The surface covered by this nanobody lay along one edge of the β-sheet of a thioredoxin from Gammaproteobacteria and spread onto the neighbouring helices and loops. It was a mixed surface, with hydrophobic side chains set among polar and charged ones.

The target sequence was: MRRITTHDELEAEAQRHAYLLLKISASWCNPCQIYSPIIESVSKTRSDISVAEVDVDDMPAIRETFHVRSVPTLIMFKNGSAVDSLIGSQAVENVHAWIDHTIQA

The starting nanobody (VHH) was: EVQLVESGGGLVQAGGSLRLSCAASGFTVSEYMMGWYRQAPGKQRVVVASIFRLGRTDYANSVKGRFTISRDNAKNTVYLQMNSLKPEDTAVYYCARKRLFGTGALNSWGQGTQVTVSS

Backbone model:
Amino acid sequence: MRRITTHDELEAEAQRHAYLLLKISASWCNPCQIYSPIIESVSKTRSDISVAEVDVDDMPAIRETFHVRSVPTLIMFKNGSAVDSLIGSQAVENVHAWIDHTIQA
Amino acid sequence: EVQLVESGGGLVQAGGSLRLSCAASGFTVSEYMMGWYRQAPGKQRVVVASIFRLGRTDYANSVKGRFTISRDNAKNTVYLQMNSLKPEDTAVYYCARKRLFGTGALNSWGQGTQVTVSS
């Protein structure tokens, strides 16, 4: 799972892929650490999406732009535009179902 | 050519309601995350409400429960219903097609519509 640290990197990554799943995390967030293996598993299982991670402290503007109130949060991008977000840790099957829903949209 | 034109602003008494409209051309509103921002005199422009491509909506805490963002895809138009208005809601309101981040190029913006709430 690629970690992105700059706005330019994130924008480039979102434009390069039809679907980008972005995990919003923080280094002080224990639930985010527990969630990482689940999201890595999703990344390995699926070939239809690209997966990346951002630390909110590296990109404070992401909290305001996408109304991120808590971490972890997933955001799905389609062709560089935010489709939906999934707040909090979720079971792996719920993550897959949510991804399918965002792609079908 | 991307254009966003806000309308519906005006002077209203506290507790009143207004509905803002944002007519878009040059792109399809349902293909982007759209938002309403506001800028009070001497302050930064801040996000008030957003609508994701999939239709989920989010709001700034200061307006949650009072404001509703919506869209009419057939008219290519985004709306902001503002209820229970307060003097602190006084600002110029802007519609935006939201990019991931401002990188040196800003969101696509309209010219804004003034909302003034008197006590």

Nothing was measured at the bench: the structures were computed, and each effect was judged by how a prediction model rated the interface. Numbering runs sequentially along each chain and follows no antibody scheme. Every substitution was made in the binder, and each mutant was built on and compared with the baseline, the best design up to that point.

The first mutant carried F52R in CDR2. The starting design could not be placed reliably on the target, so the phenylalanine's partners were unknown. Provided F52R was present, the binder's hold was predicted to loosen, and the start remained the baseline. The arginine version was not placed reliably either, leaving no contacts to explain the drop.

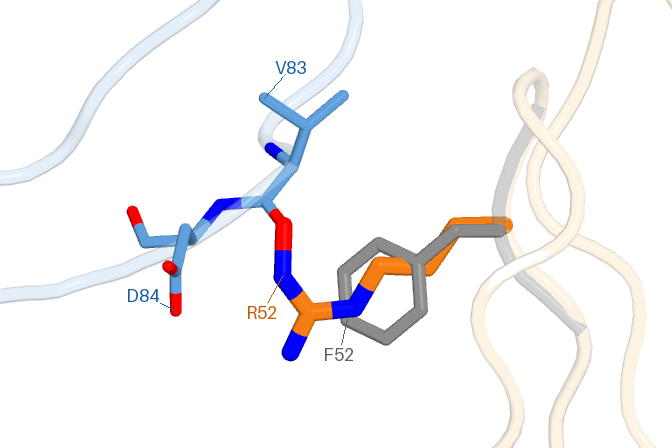
F52R is shown near target V83 and D84, with the old binder laid onto the new pose, the old side chain gray, the new one orange and target residues blue. Only one of the repeated predictions is pictured each time, with dashes for its possible hydrogen bonds; the discussion ignores those that don't recur across predictions.

R53Y in CDR2 was paired with T103A in CDR3, and neither original residue had assignable contacts. This mutant was expected to bind more weakly than the baseline and was set aside. Its position on the target was also uncertain, so the cause stayed open.

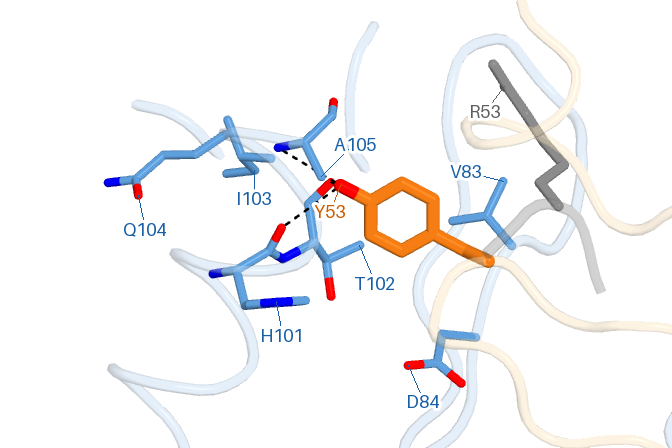
R53Y is shown with target V83, D84 and the stretch from H101 to A105.

F52W exchanged the still unplaced phenylalanine for a larger aromatic residue. Once it was introduced, the nanobody became a far tighter binder in the prediction, and this mutant became the baseline. The complex now had a defined pose, with W52 lying against target F66, I75 and the strand from A82 to S85. The broad indole probably covered this largely hydrophobic patch better than a phenyl ring could, without the cost of burying an arginine's charge.

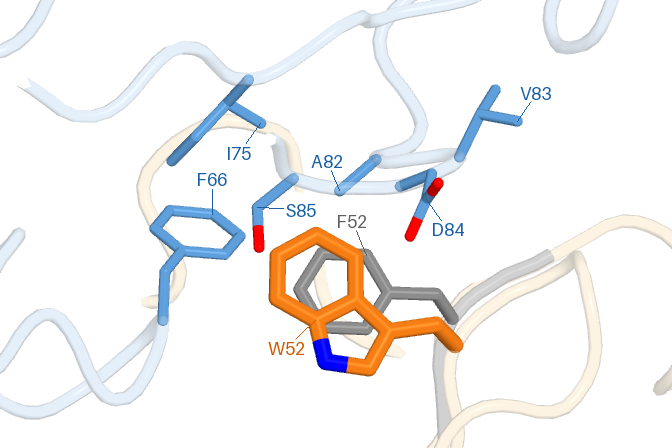
F52W is shown with target F66, I75 and A82 to S85.

R99E and F101I came together in CDR3, where R99 had formed a salt bridge with target E11 and F101 had rested on target H7, L10 and E11. With both present, the modelled hold tightened, and the pair was kept. E99 only grazed target G80, while I101 met target Q15. Elsewhere, the backbones of binder E31 and V47 gained hydrogen bonds to target S81 and E64, and binder S50 reached target H67. Better seating of the whole binder may have outweighed the lost salt bridge.

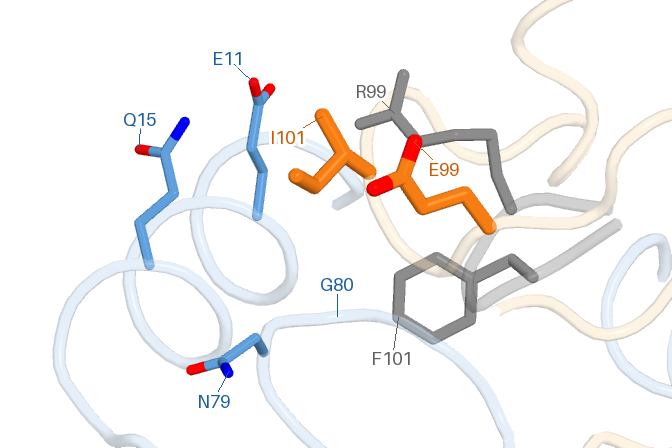
R99E and F101I are shown with target E11, Q15, N79 and G80, the old binder laid onto the new pose.

The next mutant combined R56S with I101L. R56 had made a salt bridge to target D84 and hydrogen bonds to target S85, and I101 had touched target Q15. Predicted binding was far weaker than for the baseline, which stood. The pose shifted, S56 offered D84 only a hydrogen bond, and L101 found no lasting partner. Losing the charge pair was a plausible cause, though the leucine could have contributed.

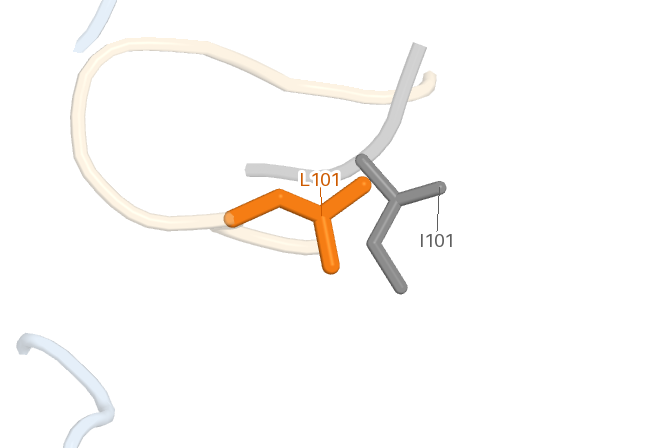
I101L is shown with the old binder laid onto the new pose and no target residue within drawing range.

M33L in CDR1 was tried with L54Y. M33 had sat on target F66 and A82, while L54 had touched target V83, D84 and A105 and shared a backbone hydrogen bond with V83. With these in place, the nanobody became a much weaker predicted binder, and both were dropped. L33 kept its neighbours and added a backbone bond to A82, but Y54 left V83 and reached target H101. The pose moved, trading the contacts gained by binder E31, V47 and S50 for others. The bulky tyrosine may have levered the binder out of register.

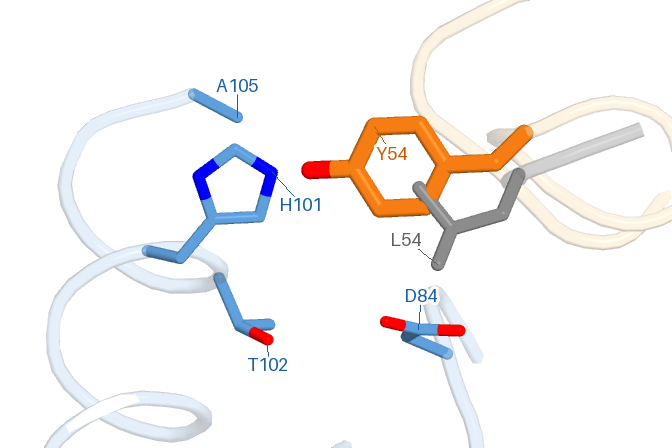
L54Y is shown with target D84, H101, T102 and A105, the old binder laid onto the new pose.

Y32F and R53P replaced a tyrosine resting on target S81 and an arginine lying against target V83 and the like-charged K78. Given this pair, the computed hold loosened sharply, and the baseline was retained. F32 scarcely reached S81, and although P53 touched target A82 and V83, binder R56 lost its salt bridge. Proline may have distorted CDR2, though its effect could not be separated from that of the missing hydroxyl.

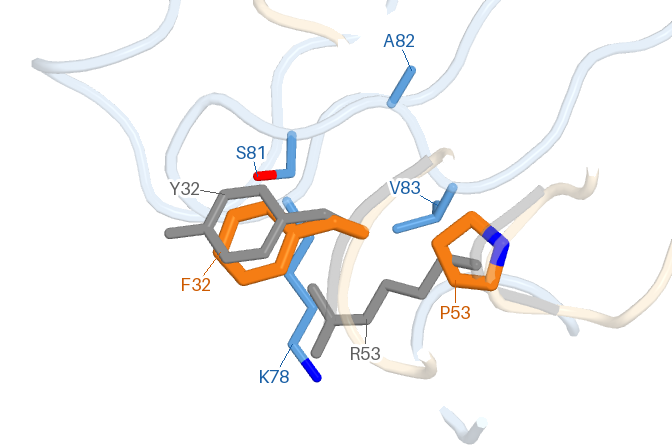
Y32F and R53P are shown with target K78, S81, A82 and V83.

I101N and G104H altered the isoleucine on target Q15 and a glycine that brushed target H7. The mutant was predicted to bind less well and was not kept. N101 lay against target H7 and L10 and hydrogen-bonded to H7, while H104 had no stable contact. The new bonds perhaps failed to repay the cost of stripping water from an amide, or the loop missed its flexible glycine.

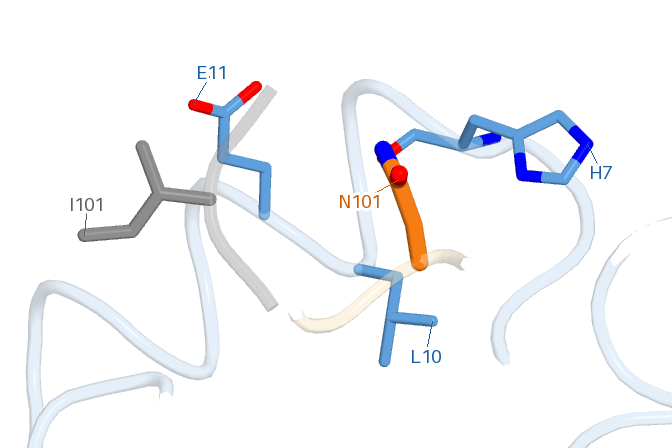
I101N is shown with target H7, L10 and E11, the old binder laid onto the new pose.

R56G was combined with L100G. R56 had engaged target D84 and S85, and L100 had nestled among target L10, A14, F77 and G80, with a backbone bond to G80. Once both were glycine, the nanobody became a far weaker binder in the model, and the pair was discarded. No dependable pose remained, presumably because CDR2 and CDR3 had each lost an anchor.

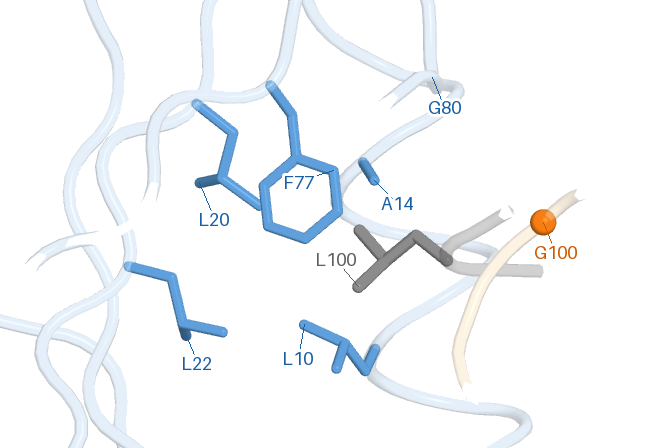
L100G is shown with target L10, A14, L20, L22, F77 and G80.

D58T and G102D changed an aspartate lying against target H67 and a glycine just within reach of target E11. With the two present, the hold was predicted to loosen greatly, so the baseline stayed. T58 still met H67 and D102 skimmed target H7, but binder S50 lost H67 and binder R56 lost its bond to the target S85 backbone. A new carboxylate near E11 may have been unwelcome, although these modest contact changes did not account for so large a drop.

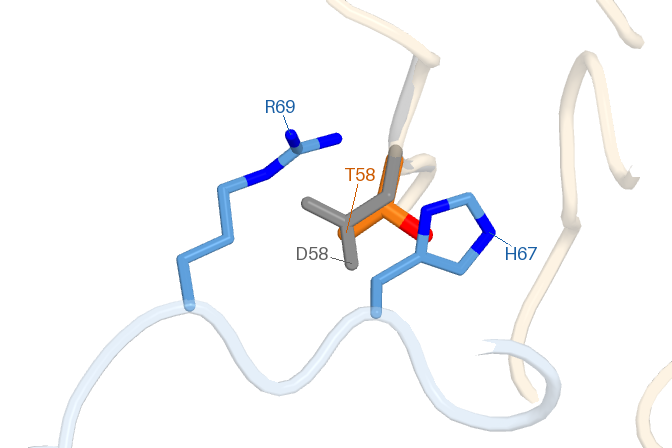
D58T is shown with target H67 and R69.

R56I and E99D replaced the arginine paired with target D84 and the glutamate at the fringe of target G80. This mutant was expected to bind far more weakly and was left behind. The model could no longer settle on a pose. Isoleucine cannot supply arginine's charge or side-chain hydrogen bonds, which made it a likelier cause than the shortened acid.

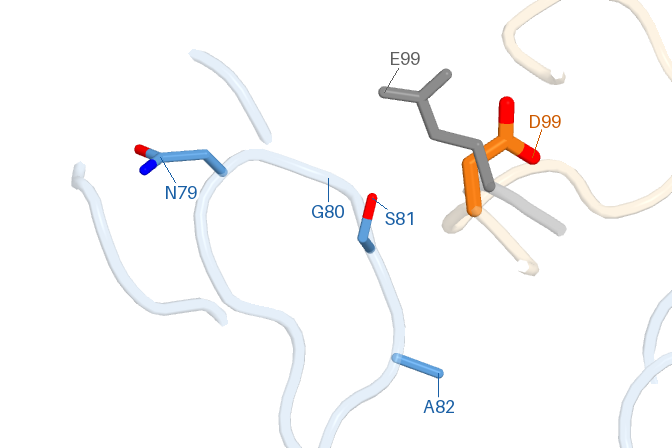
E99D is shown with target N79, G80, S81 and A82.

D58T was then paired with G104Y, at positions that had touched target H67 and, faintly, target H7. After these substitutions the nanobody became a much poorer predicted binder, and neither was retained. There was no trustworthy pose to inspect. Both D58T mutants had fared badly, but each also replaced a CDR3 glycine, so the threonine could not be blamed alone.

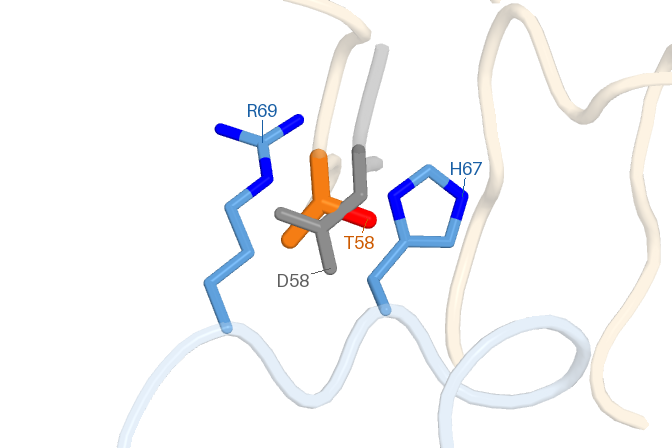
D58T is shown beside target H67 and R69.

Y59H came with A105G. The backbone of Y59 had hydrogen-bonded to target R69, while binder A105 had lacked a consistent partner. Provided both were present, the predicted hold tightened, and they entered the baseline. H59 kept the same bond and the G105 backbone gained one to target H7, although binder R56 lost its bond to the target S85 backbone. Glycine may have let CDR3 turn closer to the target's first helix.

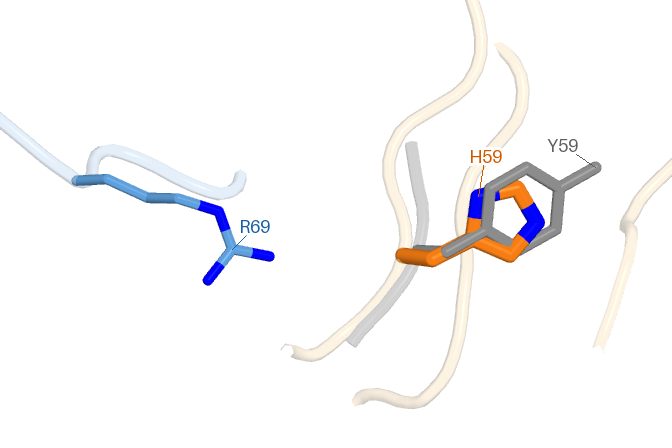
Y59H is shown with target R69.

G102D and L106V both fell in CDR3. In this baseline the G102 backbone bonded to target E11, and L106 lay among target H7, A61, I62 and T65. The mutant's computed binding was far weaker, and it was dropped. Neither new residue kept a steady contact, and binder L100 and I101 lost part of their packing. Valine was probably too short for the leucine's site, and aspartate may have been repelled by E11.

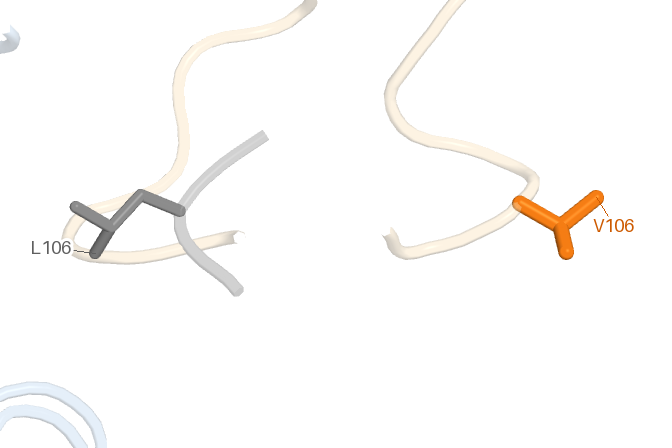
L106V is shown with the old binder laid onto the new pose and no target residue within drawing range.

R53S and R56N exchanged both CDR2 arginines, the first beside target K78 and V83, the second bonded to target D84 and S85. Once they were replaced, the nanobody became a far weaker binder by prediction, and the baseline stood. S53 made a backbone bond to V83, N56 held D84 by a hydrogen bond alone, and CDR3 lost contacts with target A14 and Q15. Any relief from repulsion by K78 was apparently outweighed by the missing salt bridge.

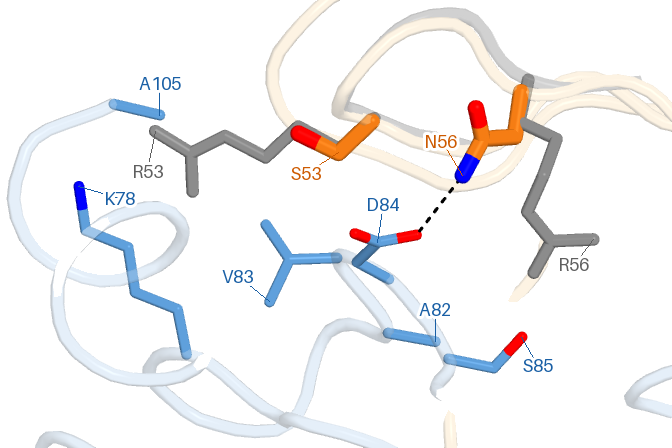
R53S and R56N are shown with target K78, A82 to S85 and A105.

H59Y and G102Y changed residues whose backbones had bonded to target R69 and E11, respectively. With this pair, the modelled hold slackened, and neither was carried forward. Y59 preserved its bond, but Y102 found no regular partner, and binder G105 and L106 both lost target H7. As with aspartate, a side chain at position 102 seemed to disturb the lie of the loop.

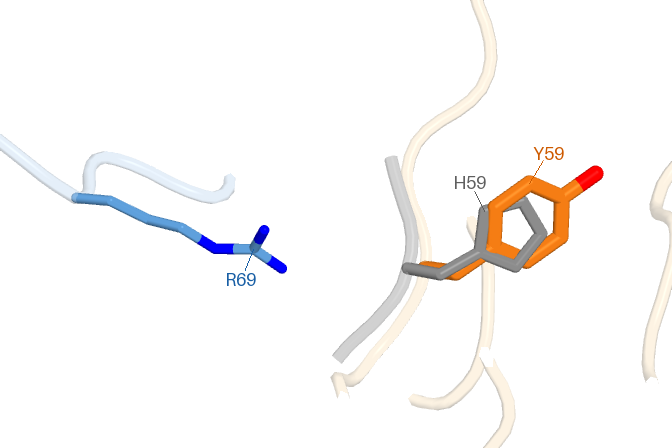
H59Y is shown with target R69.

H59Y was also combined with N107T, replacing the histidine bonded through its backbone to target R69 and an asparagine that grazed target T65. This mutant was expected to bind about as well as the baseline, which was kept. Both contacts persisted. Such tolerance hinted that the earlier outcomes involving position 59 owed more to A105G and G102Y.

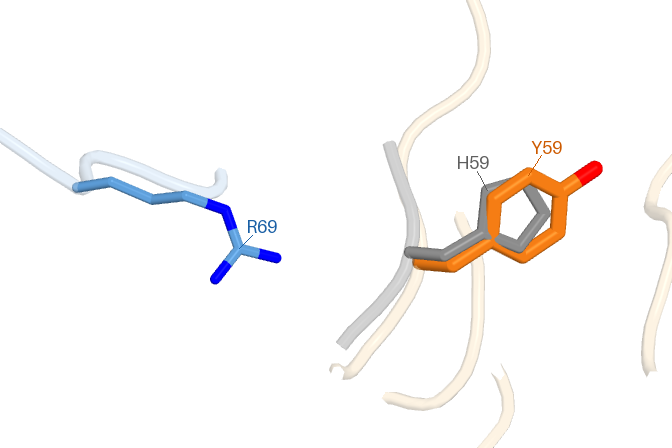
H59Y is shown beside target R69.

R53I was paired with E99D. R53 had leaned on target V83 close to the positive K78, and E99 had made only glancing contact with target G80. Once these were introduced, the nanobody became a tighter predicted binder and the new baseline. I53 lay along target S81, A82 and V83 with a backbone bond to A82, while D99 stayed peripheral. The backbones of binder M33 and K98 took over from E31 in bonding to target S81, and binder R56 regained the target S85 backbone. A neutral, β-branched residue plausibly suited strand pairing and removed the repulsion, though R53I was never tested alone.

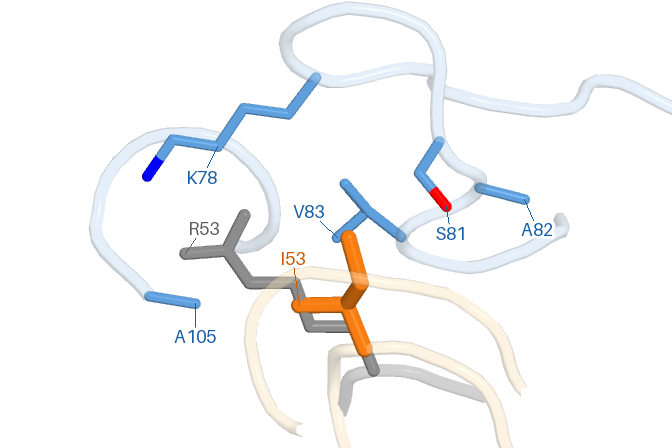
R53I is shown with target K78, S81, A82, V83 and A105.

D99L and L100I changed the aspartate skirting target N79 and G80 and the leucine set among target L10, A14, F77 and G80. With both present, the hold was predicted to loosen markedly, and the pair was rejected. L99 settled against target G80 and S81, but neither I100 nor binder I101 reached target A14, and binder L106 lost target A61. Branching nearer the backbone may have fitted the leucine's hollow poorly, or L99 may have pulled the loop aside.

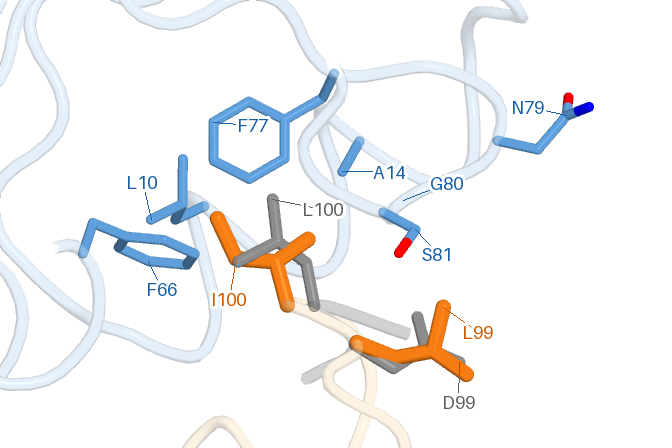
D99L and L100I are shown with target L10, A14, F66, F77 and N79 to S81.

The best design in the series was therefore the R53I and E99D mutant, which differed from the start by F52W, R53I, Y59H, R99D, F101I and A105G. It ranked far above the start and had a confidently predicted interface.

Its sequence was: EVQLVESGGGLVQAGGSLRLSCAASGFTVSEYMMGWYRQAPGKQRVVVASIWILGRTDHANSVKGRFTISRDNAKNTVYLQMNSLKPEDTAVYYCARKDLIGTGGLNSWGQGTQVTVSS

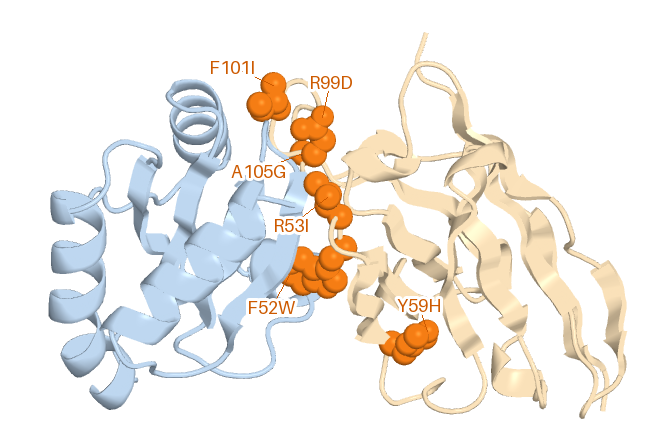
The whole final complex is shown with the target pale blue, the binder pale orange and the side chains that differ from the start as orange spheres.

Taken together, the predictions favored a binder that laid CDR2 along the target strand from S81 to S85 and spread CDR3 over the adjacent helices. The clearest preference was for tryptophan at binder position 52, over target F66 and I75, since this was the only gain traced to a single substitution. The other preferences were inferred from pairs. In CDR2 they were isoleucine at 53 and leucine at 54, both with backbones bonded to the strand, and arginine at 56 opposite target D84. Binder Y32 and M33 supported this patch, while binder V47, S50 and D58 gathered around target H67.

In CDR3, the predictions favored leucine at 100 against target L10, A14 and F77, isoleucine at 101 by target Q15, and leucine at 106 against target H7, A61, I62 and T65. Glycines at 102, 104 and 105 appeared to let the loop lie close, and position 99 did best with an acidic residue that hardly met the target. The changes to avoid, on these predictions, were removing the binder's R56, placing a positive charge at 52 or 53, putting proline at 53 or an aromatic ring at 53 or 54, shortening or reshaping the CDR3 leucines, and adding side chains at 102 or 104.